# Design review: a nanobody against RsfS

The target is ribosomal silencing factor RsfS from Micrococcaceae.

Target sequence: MGAHADSIALVHAAALAASEKKAENQVALDVADRLGVTDAFLIVSGSSEPQVNAIVDEIQAKLLEKFDLRPVRREGFGMGRWVLLDYGDVVVHVQHQEDRVFYALERLWADCPVIDLPTEVAQEQH

Starting nanobody, numbered sequentially along the chain: QLQLQESGPGLVKPSETLSLTCTVSGGSISIKDVLEGWIRQPPGKGLEWIGHINNNGKTSYNPSLENRVTISVDTSKNQFSLKLSSVTAADTAVYYCARHEVRIINGRLEFKLYRGQGTLVTVSS

Predicted starting complex, target first:
Amino acid sequence: MGAHADSIALVHAAALAASEKKAENQVALDVADRLGVTDAFLIVSGSSEPQVNAIVDEIQAKLLEKFDLRPVRREGFGMGRWVLLDYGDVVVHVQHQEDRVFYALERLWADCPVIDLPTEVAQEQH
Amino acid sequence: QLQLQESGPGLVKPSETLSLTCTVSGGSISIKDVLEGWIRQPPGKGLEWIGHINNNGKTSYNPSLENRVTISVDTSKNQFSLKLSSVTAADTAVYYCARHEVRIINGRLEFKLYRGQGTLVTVSS
């Protein structure tokens, strides 16, 4: 059983929001079968602390606007290094590019299916 | 509480094997959903990912280094290790160990990040 369509829709909206702030290296992973408590991760990077914060702000604004959703939990907010936005079924990680290299978050779940991102996002990553 | 400490020789001769150990204290190396690995920064350059090993022993290595690198775990000593063979001056760098873990605590998904302070390894005659 994979991630629900509602979770995929959240991932897509968050990824498009992140692209509006020029987020890099966007990866979405279907972790539903492995974790159970969460369906999907979206992992994106910014090249500077202010850019990380801008990406975080845009994601929150878009998900509130489109789905009336606020994170149930935030960690690292305002610090511009690694910000976690927990929406329950979807967890969004916005990392400074250095922390992306150090922790390689997506590699822990390399055996999980990749969630395809909208064409606009995918074209920017290529 | 949980801490990572790199250890190993600070000087390695060309063509030999660079060998580093990361000791985990304040926690167990073998837990579900953990990734442990090595990163380096050559002088005046950016960070370079070397590789990681997960809780099942599966490794992933930087393709540019994969023919020379081995990462392993010794659960009895609560340590994970890096070996980089056939070193040259280009392998001179500060080497860091790092750990990423995921837990479910009180029904919440929690991510923990740990980073060693780094150790300089110089490759020189």
């Amino acid at each position: 059983m994979g991630a629900h369509a509602d979770s995929i829709a959240l991932v897509h909206a968050a990824a498009l929001a992140a692209s509006e702030k020029k987020a890099e290296n966007q990866v979405a992973l279907d972790v539903a079968d492995r974790l159970g408590v969460t369906d999907a991760f979206l992992i994106v990077s910014g090249s500077s602390e202010p850019q990380v914060n801008a990406i975080v702000d845009e994601i929150q604004a878009k998900l509130l606007e489109k789905f009336d959703l606020r994170p149930v939990r935030r960690e690292g907010f305002g610090m511009g290094r690694w910000v976690l936005l927990d929406y329950g079924d979807v967890v969004v990680h916005v990392q400074h590019q250095e922390d992306r290299v150090f922790y390689a978050l997506e590699r822990l779940w390399a055996d999980c299916p990749v969630i395809d991102l909208p064409t606009e996002v995918a074209q920017e990553q290529h | 509480q949980l801490q990572l400490q790199e250890s190993g020789p600070g000087l390695v001769k060309p063509s030999e094997t660079l060998s580093l150990t990361c000791t985990v204290s304040g926690g167990s190396i073998s837990i579900k959903d953990v990734l442990e690995g090595w990163i380096r920064q050559p002088p005046g350059k950016g960070l370079e990912w070397i590789g990681h090993i997960n809780n099942n022993g599966k490794t992933s290595y930087n393709p540019s280094l994969e023919n020379r690198v081995t990462i392993s775990v010794d659960t009895s000593k609560n340590q994970f290790s890096l070996k980089l063979s056939s070193v040259t001056a280009a392998d001179t760098a500060v080497y860091y160990c790092a750990r990423h873990e995921v837990r479910i605590i009180n029904g919440r998904l929690e991510f923990k990040l740990y980073r060693g302070q780094g150790t300089l390894v110089t490759v020189s005659s």

All structures and binding effects here are computed predictions that still need testing by experiment.

## 1. L35G

Binder L35, in CDR1, rests against target L108. Reducing it to glycine has a neutral predicted effect, so the starting sequence remains the working design. G35 only grazes L108, while binder W49 gains contact with target A104 and binder H52 with target L108, which may compensate.

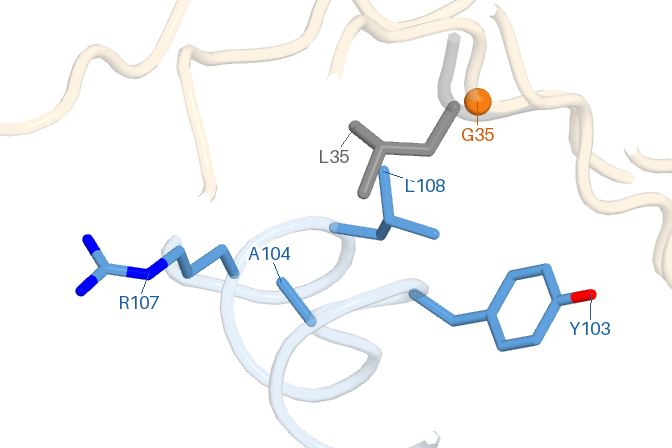
L35G beside target Y103, A104, R107 and L108, with the old side chain gray, the new residue orange and the target blue. Dashes in these pictures mark polar contacts in a single prediction; the text goes by what most predictions agree on, which may be fewer bonds.

## 2. I31V

This substitution shortens a CDR1 residue that has no stable target contact. Predicted affinity is lower, and I31 stays. The variant cannot be placed reliably on the target, and the contacts do not explain why.

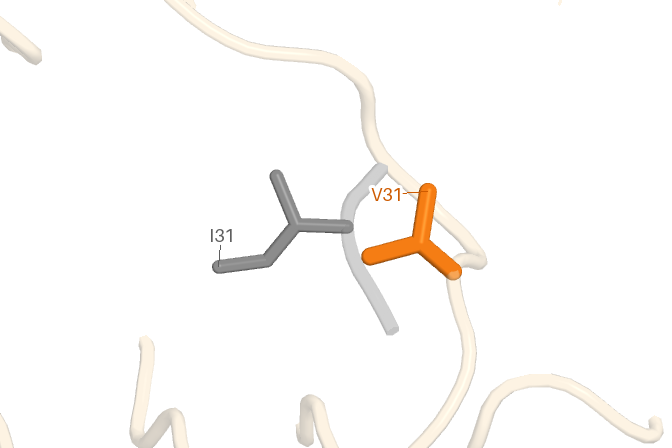
I31V, with no target residue near enough to draw.

## 3. S60D

Binder S60, in CDR2, brushes target R107. With aspartate here, the variant outperforms the start in silico and becomes the working design. D60 forms a salt bridge with R107, and this charge pairing probably explains the gain, even though binder F111 loses contact with target W109.

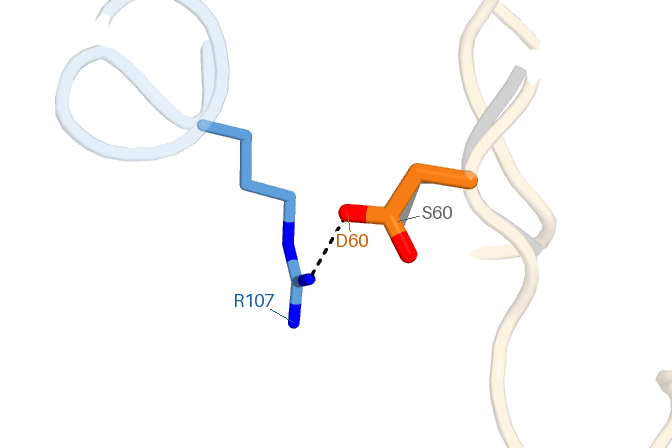
S60D beside target R107.

## 4. D33Y/V34P/H100Q

In CDR1, D33 forms a salt bridge with target R34 and V34 grazes target L108. In CDR3, H100 lies against target L105. The combined predicted effect is negative. Y33 hydrogen-bonds to the target R34 backbone and meets target R34, L35, L108 and W109, while Q100 bonds to the target Y103 backbone. P34 makes no lasting contact, and binder L35 and V102 lose some packing, possibly offsetting the new bonds. No single substitution can be blamed.

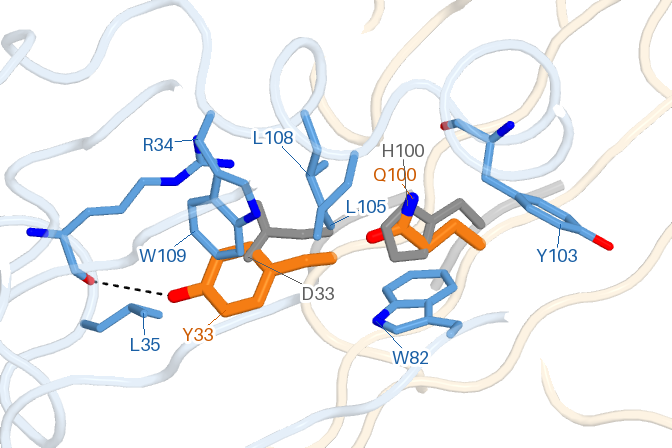
D33Y and H100Q among target R34, L35, Y103, L105, L108 and W109.

## 5. L113F

Binder L113, in CDR3, sits against target W82 and Y103. Phenylalanine is inferior by the score and is dropped. No reliable binding geometry emerges, suggesting that there is too little room for another ring beside these aromatics.

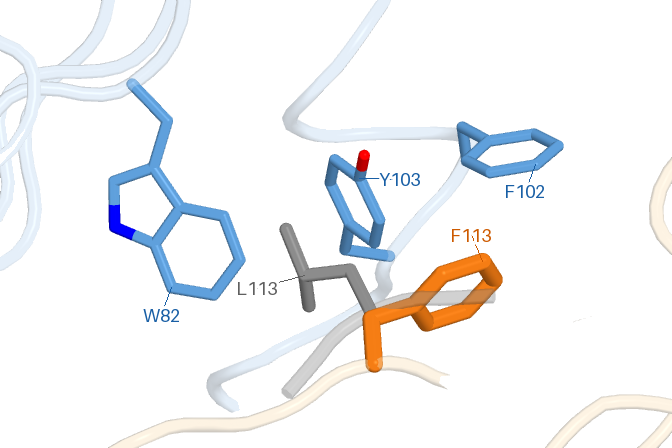
L113F beside target W82, F102 and Y103.

## 6. D33G/L35G/Y114F

Binder D33 pairs with target R34, binder L35 now contacts target R107 and L108, and Y114 in CDR3 skims target Y103. This variant underperforms in silico. G33 and F114 hold no stable contact, and G35 scarcely reaches L108. Binder V34 and W49 gain packing, but H100, V102 and F111 each lose some. The glycines may loosen CDR1, although the effects cannot be separated.

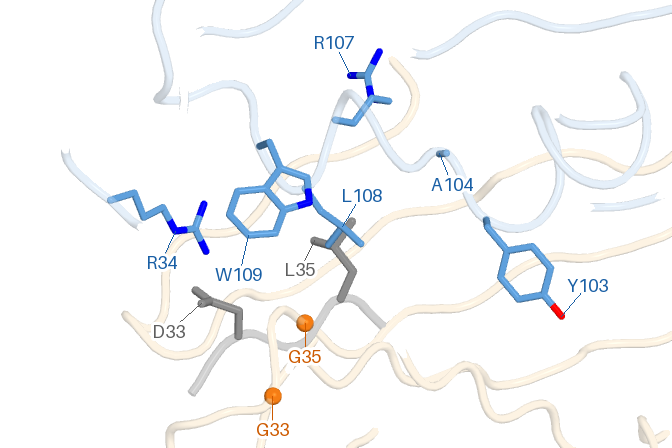
L35G and D33G near target R34, R107, L108 and W109.

## 7. L113I

Isoleucine replaces the binder leucine that contacts target W82 and Y103. Predicted affinity is lower, so leucine is retained. I113 touches the same residues, leaving the loss unexplained by contacts. Branching nearer the backbone may be awkward in a tight space.

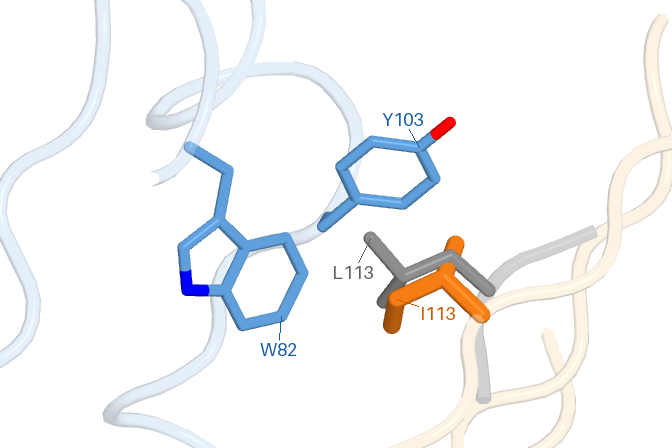
L113I against target W82 and Y103.

## 8. D60S/H100R/F111M

Binder D60 pairs with target R107, and H100 contacts target L105. F111, in CDR3, nestles among target F41, W82, L84, H93 and L105. The predicted effect is strongly negative, and the modelled complex is unreliable. Reversing S60D probably contributes, and a long cation and a missing ring at a largely hydrophobic surface could add to the cost.

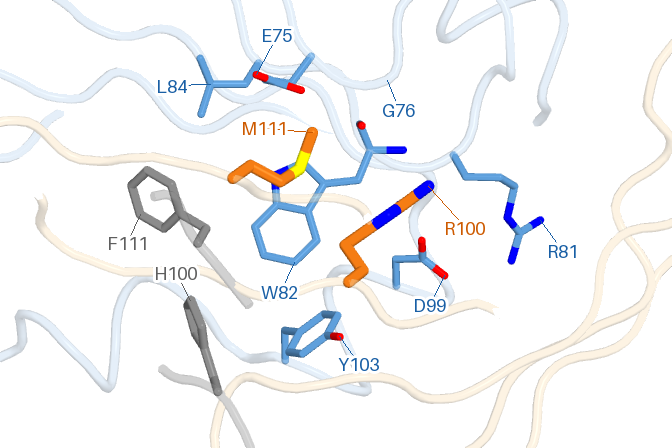
F111M and H100R near target E75, R81, W82, L84 and Y103.

## 9. D60Q/L113W

These substitutions alter the binder's salt bridge to target R107 and its leucine contact with target W82 and Y103. Predicted affinity is far lower. With no dependable placement to inspect, lost charge at 60 and crowding at 113 are both plausible causes.

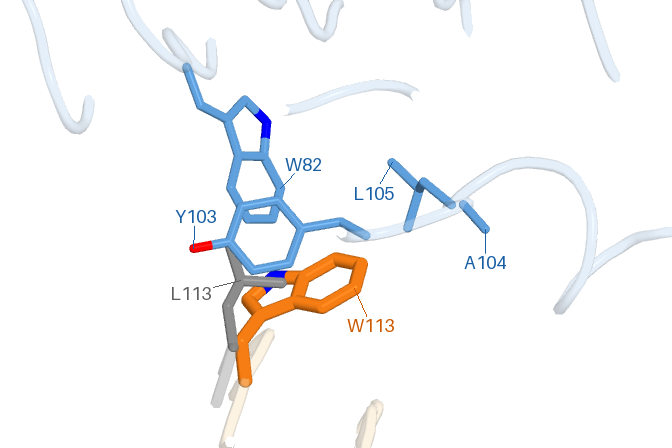
L113W beside target W82, Y103, A104 and L105.

## 10. D33Y/F111L

Binder D33 pairs with target R34, while F111 occupies the patch around target F41, W82, L84, H93 and L105. The variant is inferior by the score. Y33 lies along R34 and hydrogen-bonds to its backbone, but L111 only grazes L84 and H93, and binder L35 loses target R107. An underfilled hydrophobic patch is a likely contributor, though it is not tested alone.

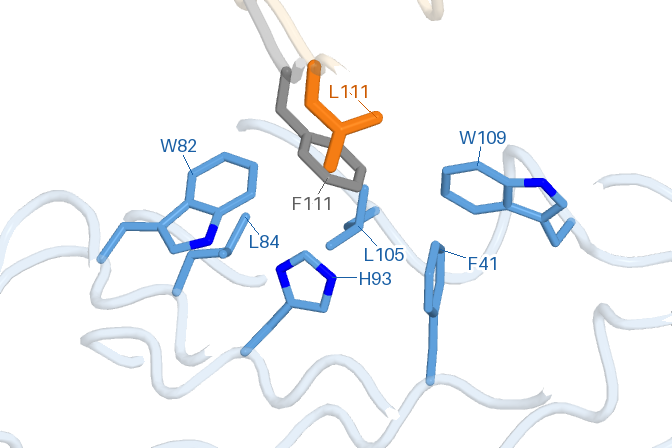
F111L among target F41, W82, L84, H93, L105 and W109.

## 11. L35D/R99Y/I104L

Binder L35 contacts target R107 and L108. In CDR3, R99 skims target Y103, and I104 skims target L35 and V37. Together, the substitutions underperform in silico. D35 still meets target L108, L104 settles against target V37, and Y99 has no stable partner. Binder W49 gains target A104, while V102 loses target L108. Placing a carboxylate against leucine without a salt bridge may be part of the penalty.

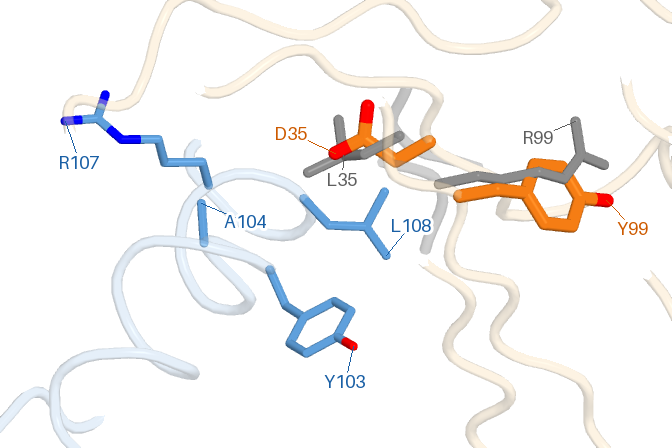
L35D and R99Y near target Y103, A104, R107 and L108.

## 12. H52I/L113I

H52, in CDR2, lightly touches target F102, Y103, A104 and R107, and binder L113 rests on target W82 and Y103. The predicted effect is negative. I52 now leans on R107, and I113 keeps the same aromatic partners. L113I is already unfavorable alone, and H52I does not rescue it.

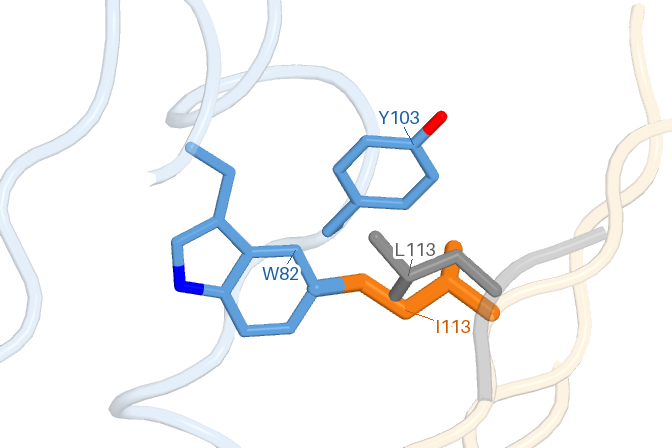
L113I next to target W82 and Y103.

## 13. S30I/H100Q/K112L

S30 in CDR1 and K112 in CDR3 lack stable target contacts, while H100 touches target L105. This combination has lower predicted affinity. Q100 hydrogen-bonds to the target Y103 backbone and contacts target L105 and L108, but I30 and L112 find no partner. Binder E110 gains a salt bridge to target R73 while approaching the like-charged target E75, and F111 loses target W82. That repulsion and the lost packing may outweigh the gains.

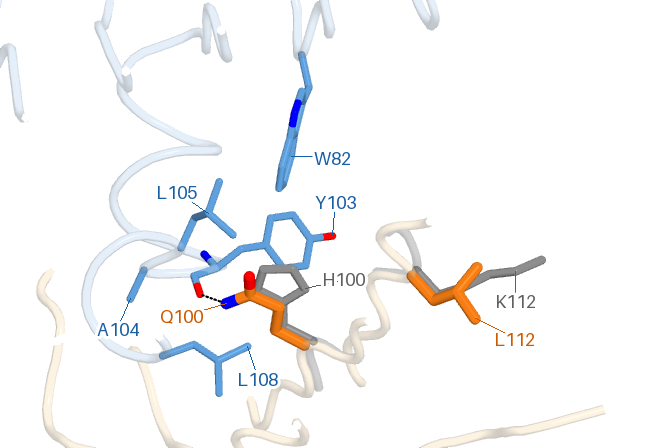
H100Q and K112L with target W82, Y103, L105 and L108.

## 14. D33I

Isoleucine replaces the binder aspartate paired with target R34. The variant is inferior by the score. I33 reaches target L108 and W109, but the salt bridge disappears, binder L35 loses target R107, and V102 loses target L108. The new hydrophobic contacts apparently do not repay these combined losses.

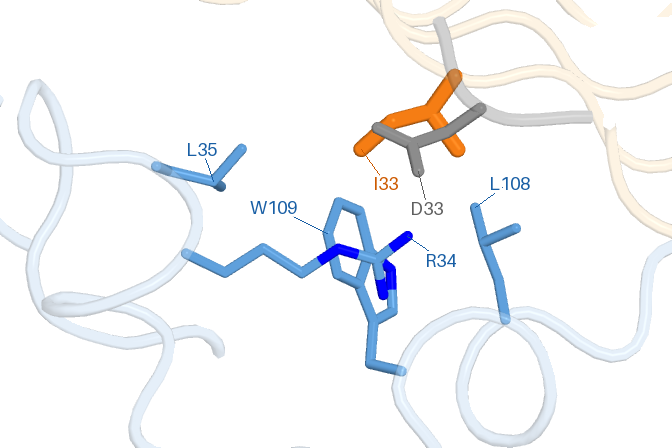
D33I among target R34, L35, L108 and W109.

## 15. F111P/Y114F

Binder F111 spans target F41, W82, L84, H93 and L105, and Y114 grazes target Y103. The pair underperforms in silico. P111 retains only W82 and L84, F114 remains marginal, and binder E110 comes near target E75. As with leucine, reduced coverage at 111 is a plausible cause, and proline may also distort the backbone.

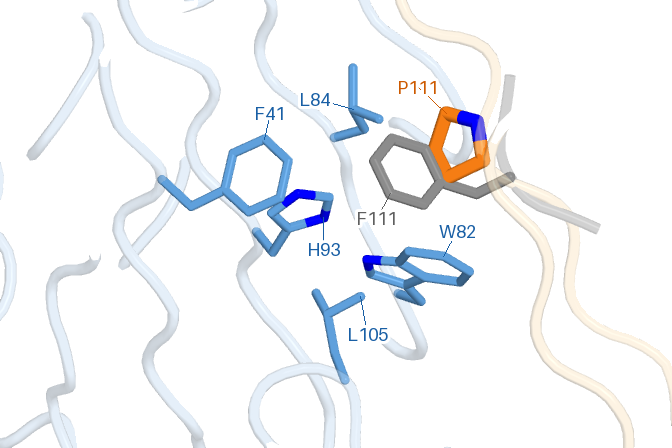
F111P among target F41, W82, L84, H93 and L105.

## 16. L35V/A98E/V102F

Binder L35 contacts target R107 and L108. In CDR3, A98 meets target F102, and V102 meets target L108 and W109. Predicted affinity is much lower, so the working design still carries only S60D. The variant has no trustworthy bound arrangement. A buried charge at 98 or excess bulk at 102 could disrupt the fit.

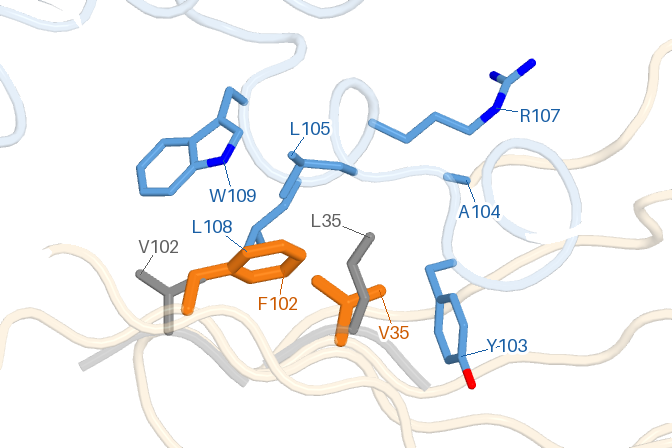
V102F and L35V, overlaid on the working design's pose, near target Y103, R107, L108 and W109.

## 17. D33Y/E110H

Binder D33 pairs with target R34, while E110, in CDR3, has no stable contact. The variant is superior by the score, and both substitutions enter the working design. Y33 gives up the salt bridge to lie against target L35 and W109, and H110 rests on target R73. Binder V102 loses target L108, and F111 loses target L105.

Removing an acid near target E75 may help, as may aromatic packing at 33. D33Y also appears in two unfavorable combinations and is never tested alone, so its own contribution is unresolved.

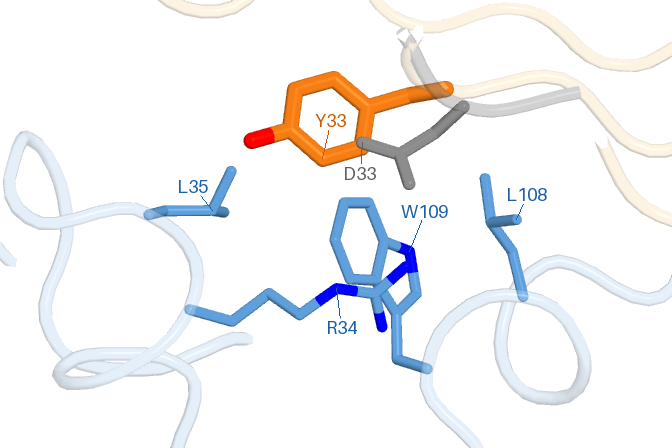
D33Y among target R34, L35, L108 and W109.

## 18. V34S/G107D/L113G

Binder V34 grazes target L108, G107 in CDR3 grazes target V37, and L113 contacts target W82 and Y103. Predicted affinity is far higher, and all three substitutions are kept.

S34 and D107 remain marginal contacts, and G113 hardly reaches the aromatics. Binder H100, however, now lies against target W82 and Y103 and hydrogen-bonds to the Y103 backbone. Binder L35 loses target R107, and I104 loses target V37. Removing the side chain at 113 may let H100 settle in, which would fit the poor results with phenylalanine, isoleucine and tryptophan there. The gain nevertheless belongs to the combination.

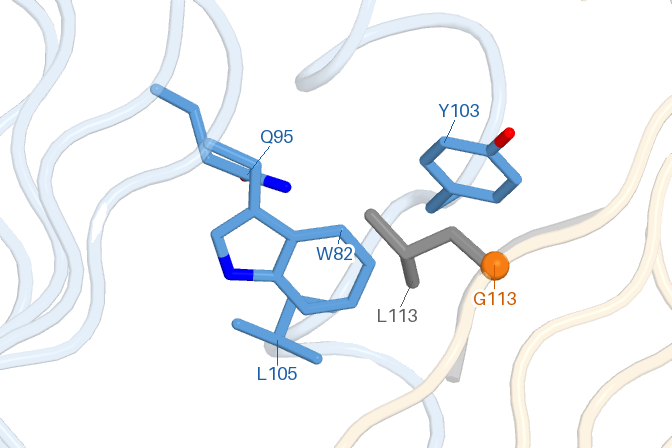
L113G beside target W82, Q95, Y103 and L105.

## The resulting design

The best design is variant 18, carrying D33Y/V34S/S60D/G107D/E110H/L113G. It far outperforms the start in silico, and its interface is predicted with confidence.

Final sequence: QLQLQESGPGLVKPSETLSLTCTVSGGSISIKYSLEGWIRQPPGKGLEWIGHINNNGKTDYNPSLENRVTISVDTSKNQFSLKLSSVTAADTAVYYCARHEVRIINDRLHFKGYRGQGTLVTVSS

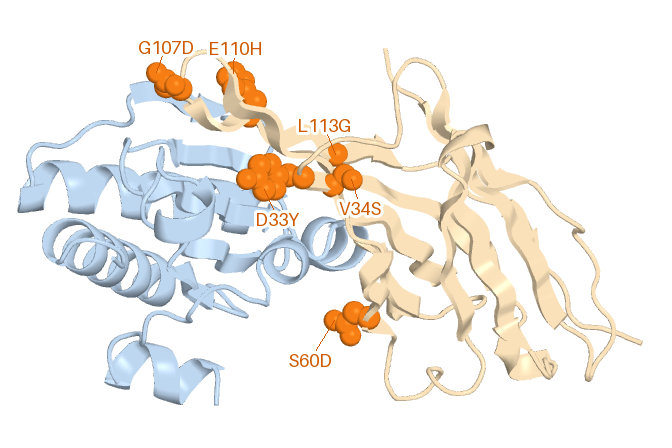
The final complex, with the target pale blue, the binder pale orange and side chains that differ from the start as orange spheres.

## What RsfS wants from a binder

The predictions favor a largely hydrophobic interface led by CDR3. An aromatic F111 covers target F41, W82, L84, H93 and L105, while an aliphatic L109 covers target L35, V37, T38 and F41. These binder residues also make backbone hydrogen bonds to target E75 and R73, respectively. H100 sits among target W82, Y103, L105 and L108, and a compact V102 meets target W109. Binder I39, L47, Y96, R115 and the small A98 surround target F102.

Around this core, the clearest single gain comes from an aspartate at binder position 60, facing target R107. Tyrosine at 33 is favored together with histidine at 110, which hydrogen-bonds to target R73 in the final model. Glycine at 113 is favored together with S34 and D107.

The predictions argue against bulky or β-branched residues at binder position 113, valine at 31 and isoleucine at 33. Less directly, combined substitutions caution against replacing F111 or H100, removing the charge at 60, or adding charge at 98 and bulk at 102. New contacts at a substituted position do not guarantee higher predicted affinity, so each should be weighed against what the rest of the interface gains or loses.